Researcher: The target is a putative zinc ribbon domain-containing protein from bacteria, and the site is a mostly helical surface with flanking loops. The binder is an antibody Fv.

Target sequence: MHNNTCLACGMPLNDKSDFGMKNEQGSFCKHCITPDQKVKSCEEIFNGGVQFFMTAIPGTEKNFAERIVRKNMNNLPYWKKNKSLCLKGAIATDKEFQEILSKLG

Starting design: VH: QVQLVQSGAEVKKPGSSVKVSCKASGYTFTSYFMEWVRQAPGQGLEWMGIIYLKTGLPDYNQRFKGRVTITADESTSTAYMELSSLRSEDTAVYYCARASFLFGIDIDLWGQGTLVTVSS VL: DIVMTQTPLSLSVTPGQPASISCRSSQSLLYDGVVNHFHWYLQKPGQSPQLLIYEVSSRESGVPDRFSGSGSGTDFTLKISRVEAEDVGVYYCMQNLERPVTFGQGTKLEIK

In silico complex, binder last:
């Protein structure tokens, strides 16, 4: 998949089984979509992102993961358009974010 | 076909090590986590650890403290679990399991299991 | 470690009748008041476990609608509205809120 990423969480859509839905804005992974084809709440997607970073990079502190996820989600097209209070709070610096992205390859 | 195929059953002596392989096919190996879960005869499920396949970074159940090593080889789409200093209570079926990297779905595909028998 | 306690440990059910399995966690599985990190698995005889229900109430693809999950916090329930022969096996609840991931003891479902 070429730069095909979920609009709500930013994760790559590498396999057919990762695909959830597509709309006029773009594509969403299945984990960001409810069974009735709606985007999950900001809180649900945020908490999933925190769990992802803490699991993918063991030893990552929860508060740091939260700041990374806020930076990621605030930059995603879906959340730029659909602003949410759940993304208010401290965000990671550009340097911190790039360090994490480099660890994820 | 999306599947996880594990190495065959093993019989081991106490104090030795075992290394179980888990070959993935039909999907993008590095897009997922791989977890290892074991099941002693007639018993429930015990989580051993997880690895993010893209980074190769594992995390372990501290109950196994230093005895378990989880690795992966991206070039062969194969994950490995090595358990050292084997004891008779380590006799179990060992499962690899693919985990989604998102939001509350942890495991969606299991290997067939590998019976490891530890006896003197 | 979060302890997951299932009741009953064994169920014997006449085909067509309902079944209910409870799971209690030693601490709340509700992350930040929003998401419960709680799931149900089924291990049919001679098979590997398989995901049945994720995030309390969401059925995995291919799971019949006679299966339903409910609960929040520390108390969770799996219900089968009408048990069929293919439903036999051991049901496990699982939490992935905290490492280590832990499972309930299992509930064996049999047909009378």
């Amino acid at each position: 998949m070429h730069n095909n990423t979920c609009l709500a969480c930013g994760m790559p859509l590498n396999d057919k089984s990762d695909f959830g839905m597509k709309n006029e804005q773009g594509s969403f992974c299945k984990h960001c979509i409810t069974p009735d084809q709606k985007v999950k709440s900001c809180e649900e997607i945020f908490n999933g992102g925190v769990q992802f970073f803490m699991t993918a990079i063991p030893g990552t502190e929860k508060n740091f993961a939260e700041r990374i996820v806020r930076k990621n989600m605030n930059n995603l097209p879906y959340w730029k358009k659909n602003k949410s209070l759940c993304l208010k709070g401290a965000i990671a610096t550009d340097k911190e974010f790039q360090e994490i992205l480099s660890k994820l390859g | 076909q999306v599947q996880l195929v594990q190495s065959g059953a093993e019989v081991k002596k106490p104090g030795s090590s075992v290394k179980v392989s888990c070959k993935a096919s039909g999907y993008t190996f590095t897009s997922y986590f791989m977890e290892w879960v074991r099941q002693a005869p007639g018993q429930g499920l015990e989580w051993m650890g997880i690895i993010y396949l893209k980074t190769g970074l594992p995390d372990y159940n501290q109950r196994f403290k230093g005895r378990v090593t989880i690795t992966a080889d991206e070039s062969t789409s194969t994950a490995y679990m090595e358990l050292s200093s084997l004891r008779s209570e380590d006799t179990a079926v060992y499962y690899c399991a693919r985990a989604s990297f998102l939001f509350g779905i942890d495991i969606d595909l299991w290997g067939q299991g590998t019976l490891v028998t530890v006896s003197s | 470690d979060i302890v997951m306690t299932q009741t009953p440990l064994s169920l014997s059910v006449t085909p067509g009748q309902p079944a209910s399995i409870s799971c209690r966690s030693s601490q709340s599985l509700l992350y930040d008041g929003v998401v419960n990190h709680f799931h149900w698995y089924l291990q049919k005889p001679g098979q590997s476990p398989q995901l049945l229900i994720y995030e309390v109430s969401s059925r995995e693809s291919g799971v019949p609608d006679r299966f339903s999950g409910s609960g929040s916090g520390t108390d969770f329930t799996l219900k089968i509205s009408r048990v069929e022969a293919e439903d036999v096996g051991v049901y496990y609840c699982m939490q992935n809120l905290e490492r280590p991931v832990t499972f309930g003891q299992g509930t064996k479902l049999e047909i009378k």

Modeller: Every structure and binding outcome here is computed, not measured. HC and LC mark heavy- and light-chain residues, numbered sequentially along each chain; unprefixed residues are the target's. Each step is compared with the parent sequence, the best design so far.

Researcher: What does LC D32N + LC V35S do?

Modeller: LC D32 forms a salt bridge with K62 but lies near the acidic E66, and LC V35 rests against E44. The pair ranks better and becomes the parent sequence. The asparagine hydrogen-bonds to N47, while the serine only grazes E44 and N47. A neutral partner for N47 may be worth more here than the salt bridge.

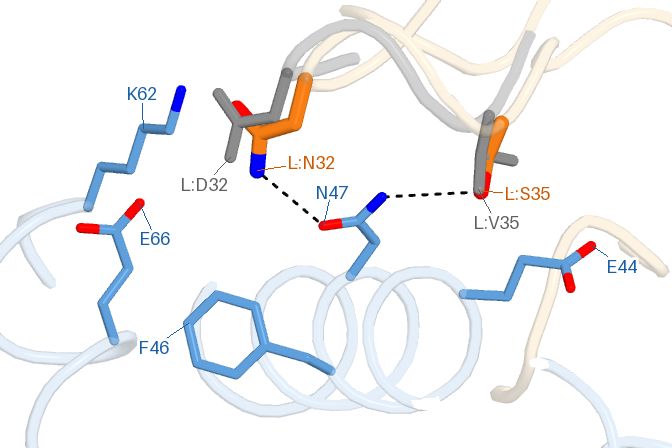
LC D32N + LC V35S near E44, N47, K62 and E66, with old side chains gray, new ones orange and target residues blue. Here and below, any dashes link polar atoms that lie close in one sampled model; the text goes by what most predictions agree on, which may be fewer bonds.

Researcher: And HC S31I + HC L102H?

Modeller: HC S31 grazes N14, and HC L102 contacts M11 and H31. Predicted affinity holds about steady. The isoleucine reaches M11 while the histidine keeps only H31, so gains and losses may cancel. Ties leave the parent sequence unchanged.

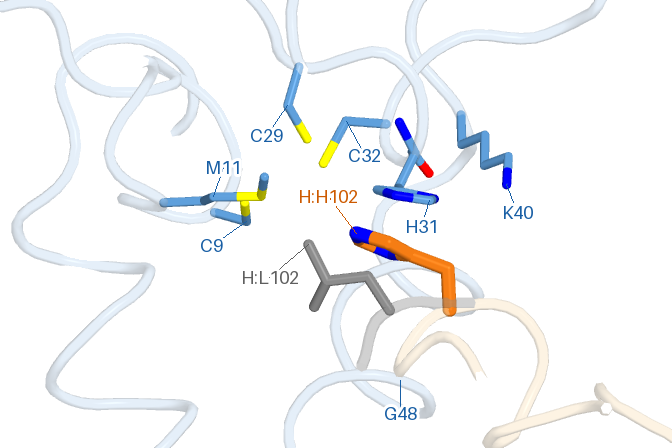
HC L102H beside M11, C29 and H31.

Researcher: What about HC F101L + LC Y31W?

Modeller: HC F101 lies against M11 and F52, and LC Y31 against N47 and K62. This comes out behind in the prediction and is dropped. The leucine touches T55 instead, and the tryptophan loses K62 and the backbone hydrogen bond to N47. Either substitution could be responsible.

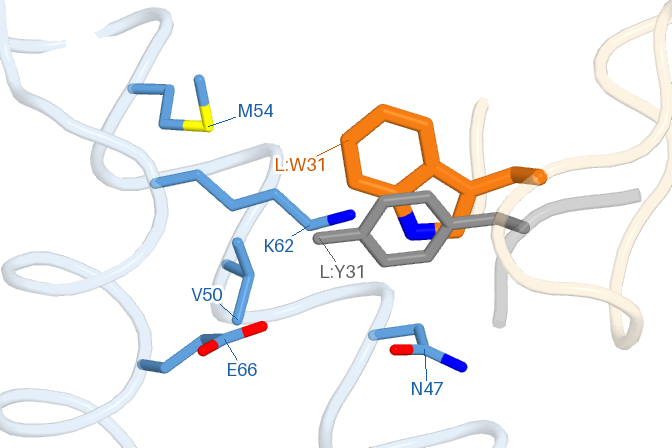
LC Y31W near N47, K62 and E66.

Researcher: How does HC T28Y + LC R99N fare?

Modeller: HC T28 hydrogen-bonds to D15, and LC R99 to the backbone of M54. The ranking is about the same. The tyrosine keeps a backbone bond to D15 and leans on N14, perhaps offsetting the asparagine's lack of lasting contact.

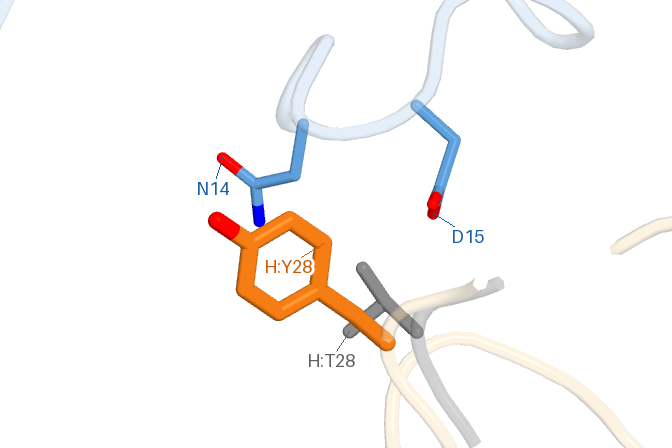
HC T28Y beside N14 and D15.

Researcher: And HC D106V + LC H37F?

Modeller: HC D106 has no regular partner on the target, while LC H37 hydrogen-bonds to Q51. Predicted affinity rises sharply, and both substitutions join the parent sequence. The phenylalanine lies against N47 and Q51; the valine makes no lasting contact. A nonpolar ring may fit well against those flat amide groups, though removing the aspartate's charge could also matter.

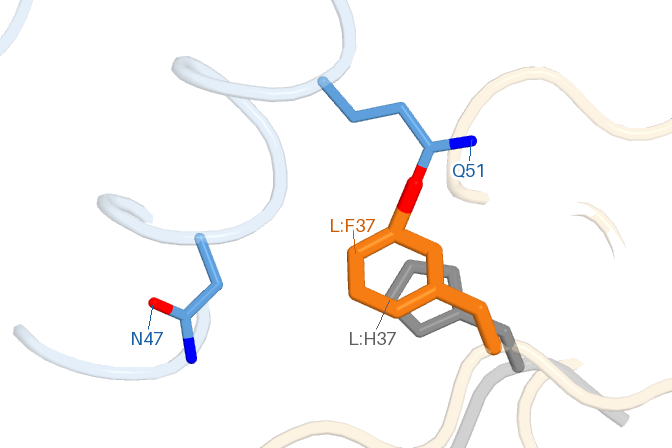
LC H37F beside N47 and Q51.

Researcher: What happens with LC N96R + LC R99Y?

Modeller: LC N96 bonds to Q51 through its backbone, and LC R99 to the backbone of M54. The prediction is level. The new arginine keeps the Q51 bond, which needs no particular side chain, and the tyrosine bonds to T55, apparently an even trade.

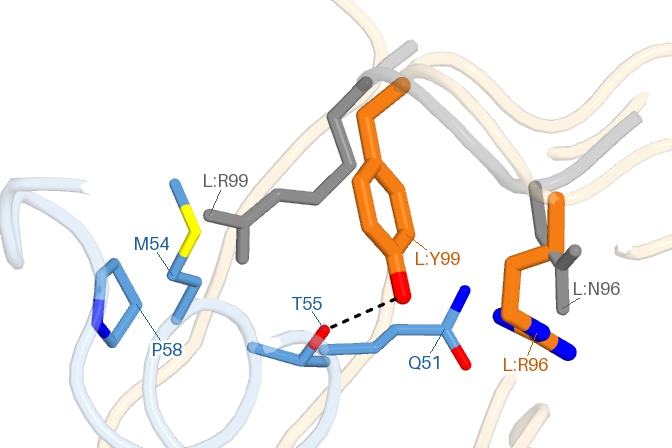
LC N96R + LC R99Y near Q51, M54 and T55.

Researcher: And HC F101I + LC N96T?

Modeller: HC F101 touches M11 and F52, and LC N96 has that Q51 bond. Expected binding is much the same. Both replacements preserve these contacts, which probably explains the tie.

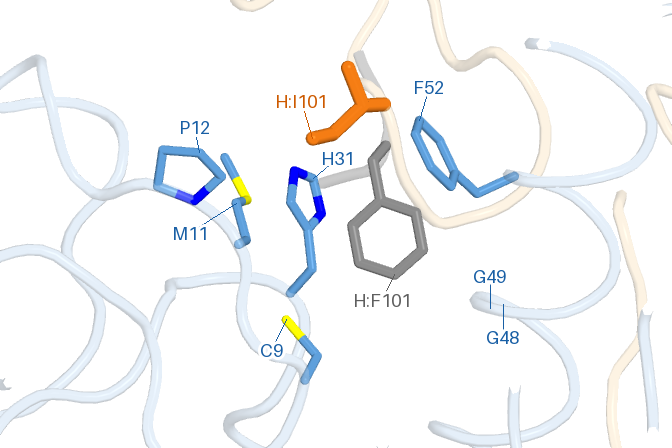
HC F101I near M11 and F52.

Researcher: What about HC S31Q + LC Y31H?

Modeller: HC S31 hydrogen-bonds to N14, and LC Y31 touches N47 and K62. This is expected to be a weaker binder and is set aside. The glutamine adds bonds to D18 and the P12 backbone, but the histidine loses K62. The tryptophan lost it too, suggesting that this contact matters.

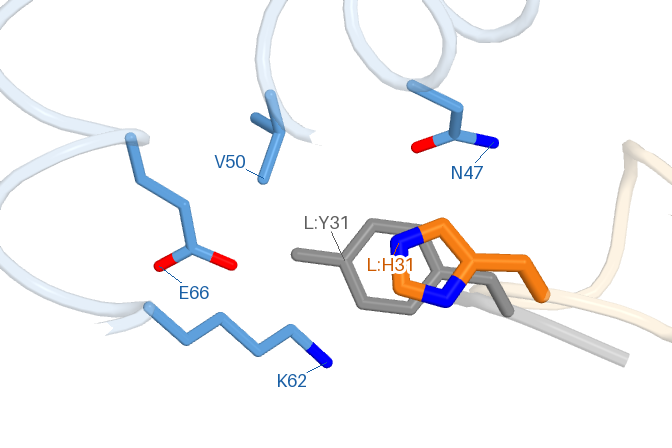
LC Y31H near N47, K62 and E66.

Researcher: How does HC Y52N + LC F37H compare?

Modeller: HC Y52 sits against F52, A56 and L104, and LC F37 against N47 and Q51. It ranks far worse, so the parent sequence stays. The asparagine only brushes A56 and L104, and the histidine returns to hydrogen-bonding with Q51. Losing aromatic packing in both places is the likely cost.

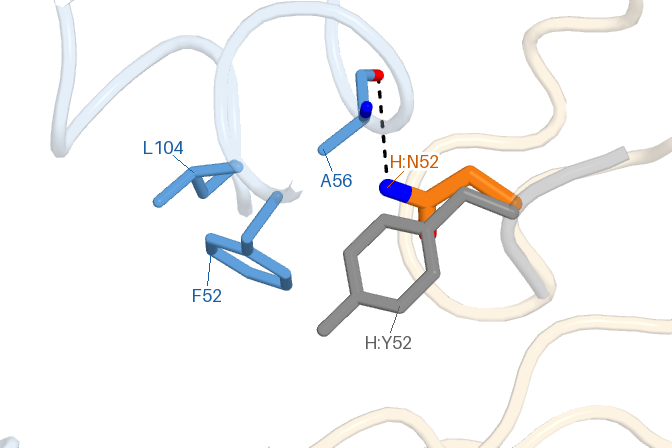
HC Y52N beside F52, A56 and L104.

Researcher: And LC V34Y + LC F37H?

Modeller: LC V34 rests on E43 and E44, and LC F37 spans N47 and Q51. Predicted affinity falls, and neither is kept. The tyrosine retains only E43, the histidine only Q51, and LC S35 lets go of N47. Histidine at LC 37 again accompanies a loss, which points toward phenylalanine without isolating it.

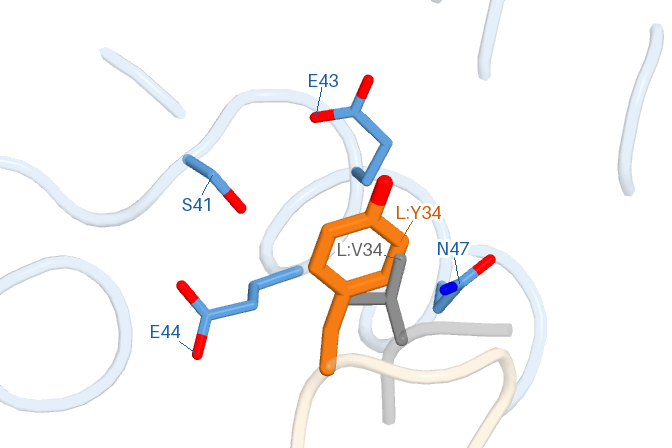
LC V34Y near E43, E44 and N47.

Researcher: What does HC F101N + LC V34T do?

Modeller: HC F101 contacts M11 and F52, while LC V34 contacts E43 and E44. The step comes out even in the prediction. The asparagine hardly reaches M11 or F52, but the threonine hydrogen-bonds to N47 and HC F103 gains C9, which may compensate.

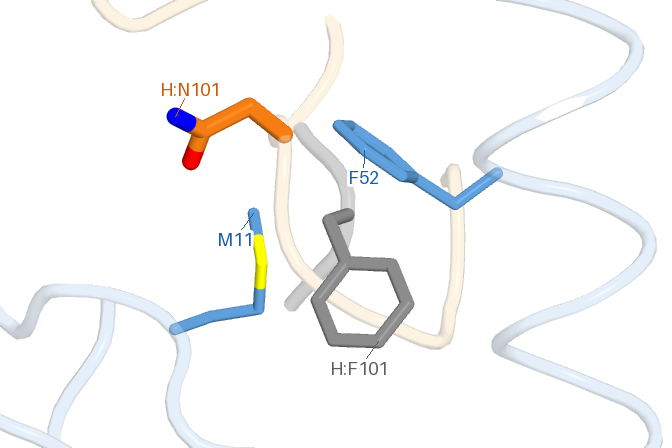
HC F101N near M11 and F52, with the old binder overlaid on the new pose.

Researcher: And HC T28R + LC N32D?

Modeller: HC T28 touches N14 and hydrogen-bonds to D15; LC N32 bonds to N47. The pair ranks worse and is dropped. The arginine keeps only N14, and the aspartate scarcely meets N47. The lost hydrogen bonds probably account for it.

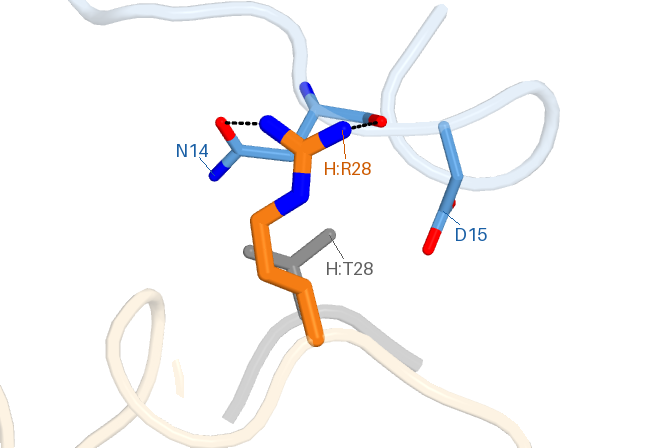
HC T28R beside N14 and D15.

Researcher: What about LC V34H + LC S35Q?

Modeller: LC V34 lies on E43 and E44, and LC S35 hydrogen-bonds to N47. This comes out behind in the prediction, leaving the parent sequence in place. The histidine loses E44, yet the glutamine picks it up and keeps the N47 bond, so the contacts do not explain the drop.

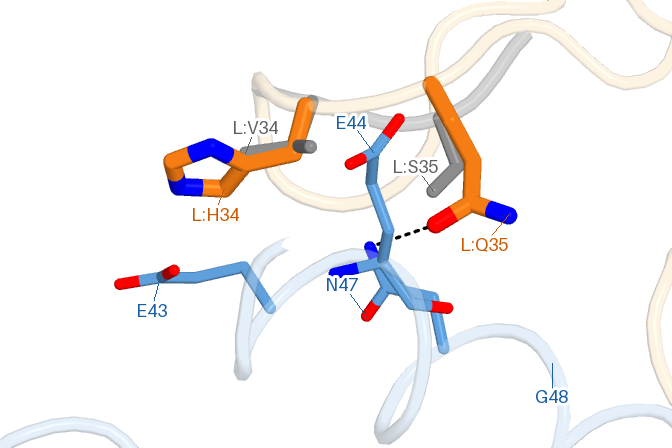
LC V34H + LC S35Q near E43, E44 and N47.

Researcher: How does HC F101L + HC L102M fare?

Modeller: HC F101 meets M11 and F52, and HC L102 meets M11, D18, C29 and H31. Predicted affinity hardly moves. A backbone bond to H31 goes, but the packing partners remain, so these hydrophobic side chains seem interchangeable. That casts more suspicion on LC Y31W in its earlier pairing with HC F101L.

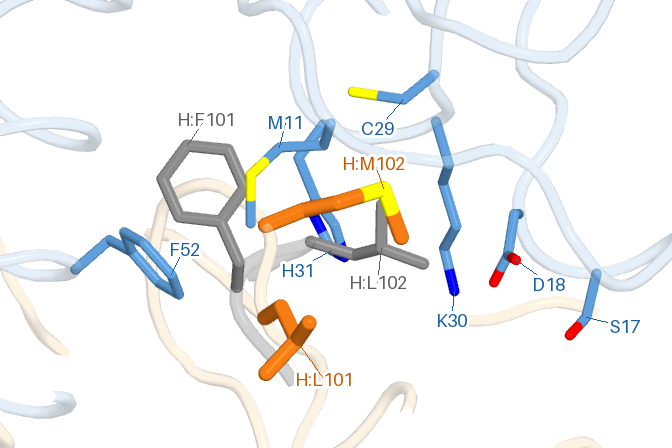
HC F101L + HC L102M near M11, D18, C29, H31 and F52.

Researcher: And HC F101G + LC Y31E?

Modeller: HC F101 touches M11 and F52, and LC Y31 touches N47 and K62. This is expected to be a far stronger binder, and both are carried forward. The glutamate keeps the N47 contacts and forms a salt bridge with K62, despite E66 nearby. The glycine makes little contact, while HC Y32 gains hydrogen bonds to D15 and S17. The salt bridge plausibly helps, and glycine may let the heavy-chain loops settle differently, but their shares cannot be separated.

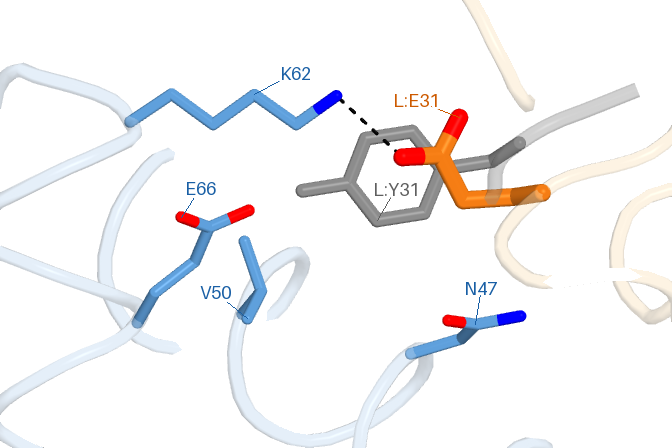
LC Y31E near N47, K62 and E66.

Researcher: Which design ranks best overall?

Modeller: The one carrying HC F101G + HC D106V + LC Y31E + LC D32N + LC V35S + LC H37F. It ranks far better than the start, and its interface is predicted with confidence.

Final design: VH: QVQLVQSGAEVKKPGSSVKVSCKASGYTFTSYFMEWVRQAPGQGLEWMGIIYLKTGLPDYNQRFKGRVTITADESTSTAYMELSSLRSEDTAVYYCARASGLFGIVIDLWGQGTLVTVSS VL: DIVMTQTPLSLSVTPGQPASISCRSSQSLLENGVSNFFHWYLQKPGQSPQLLIYEVSSRESGVPDRFSGSGSGTDFTLKISRVEAEDVGVYYCMQNLERPVTFGQGTKLEIK

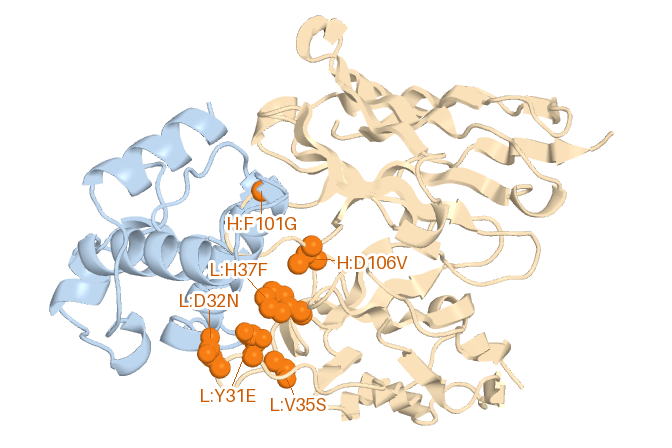
The whole final complex, with the target pale blue, the binder pale orange and side chains that differ from the start as orange spheres.

Researcher: What does this target want from a binder?

Modeller: The predictions favor a light chain fitted around N47 and Q51: phenylalanine at LC 37, a neutral hydrogen-bonding asparagine at LC 32, and glutamate at LC 31 to reach K62. Small side chains seem to suit LC 34 and LC 35. Because substitutions come in pairs, these preferences are inferences.

On the heavy chain, they favor tyrosine at HC 52 against F52 and A56, and a residue at HC 28 that preserves hydrogen bonding to D15. HC F33 and HC F103, never varied, supply further aromatic packing around F52, and HC V106 meets H31 in the final model. HC 101 needs no large side chain, and HC 102, LC 96 and LC 99 appear tolerant.

The predictions argue against histidine at LC 37, tryptophan or histidine at LC 31, aspartate at LC 32, rings at LC 34, asparagine at HC 52 and arginine at HC 28.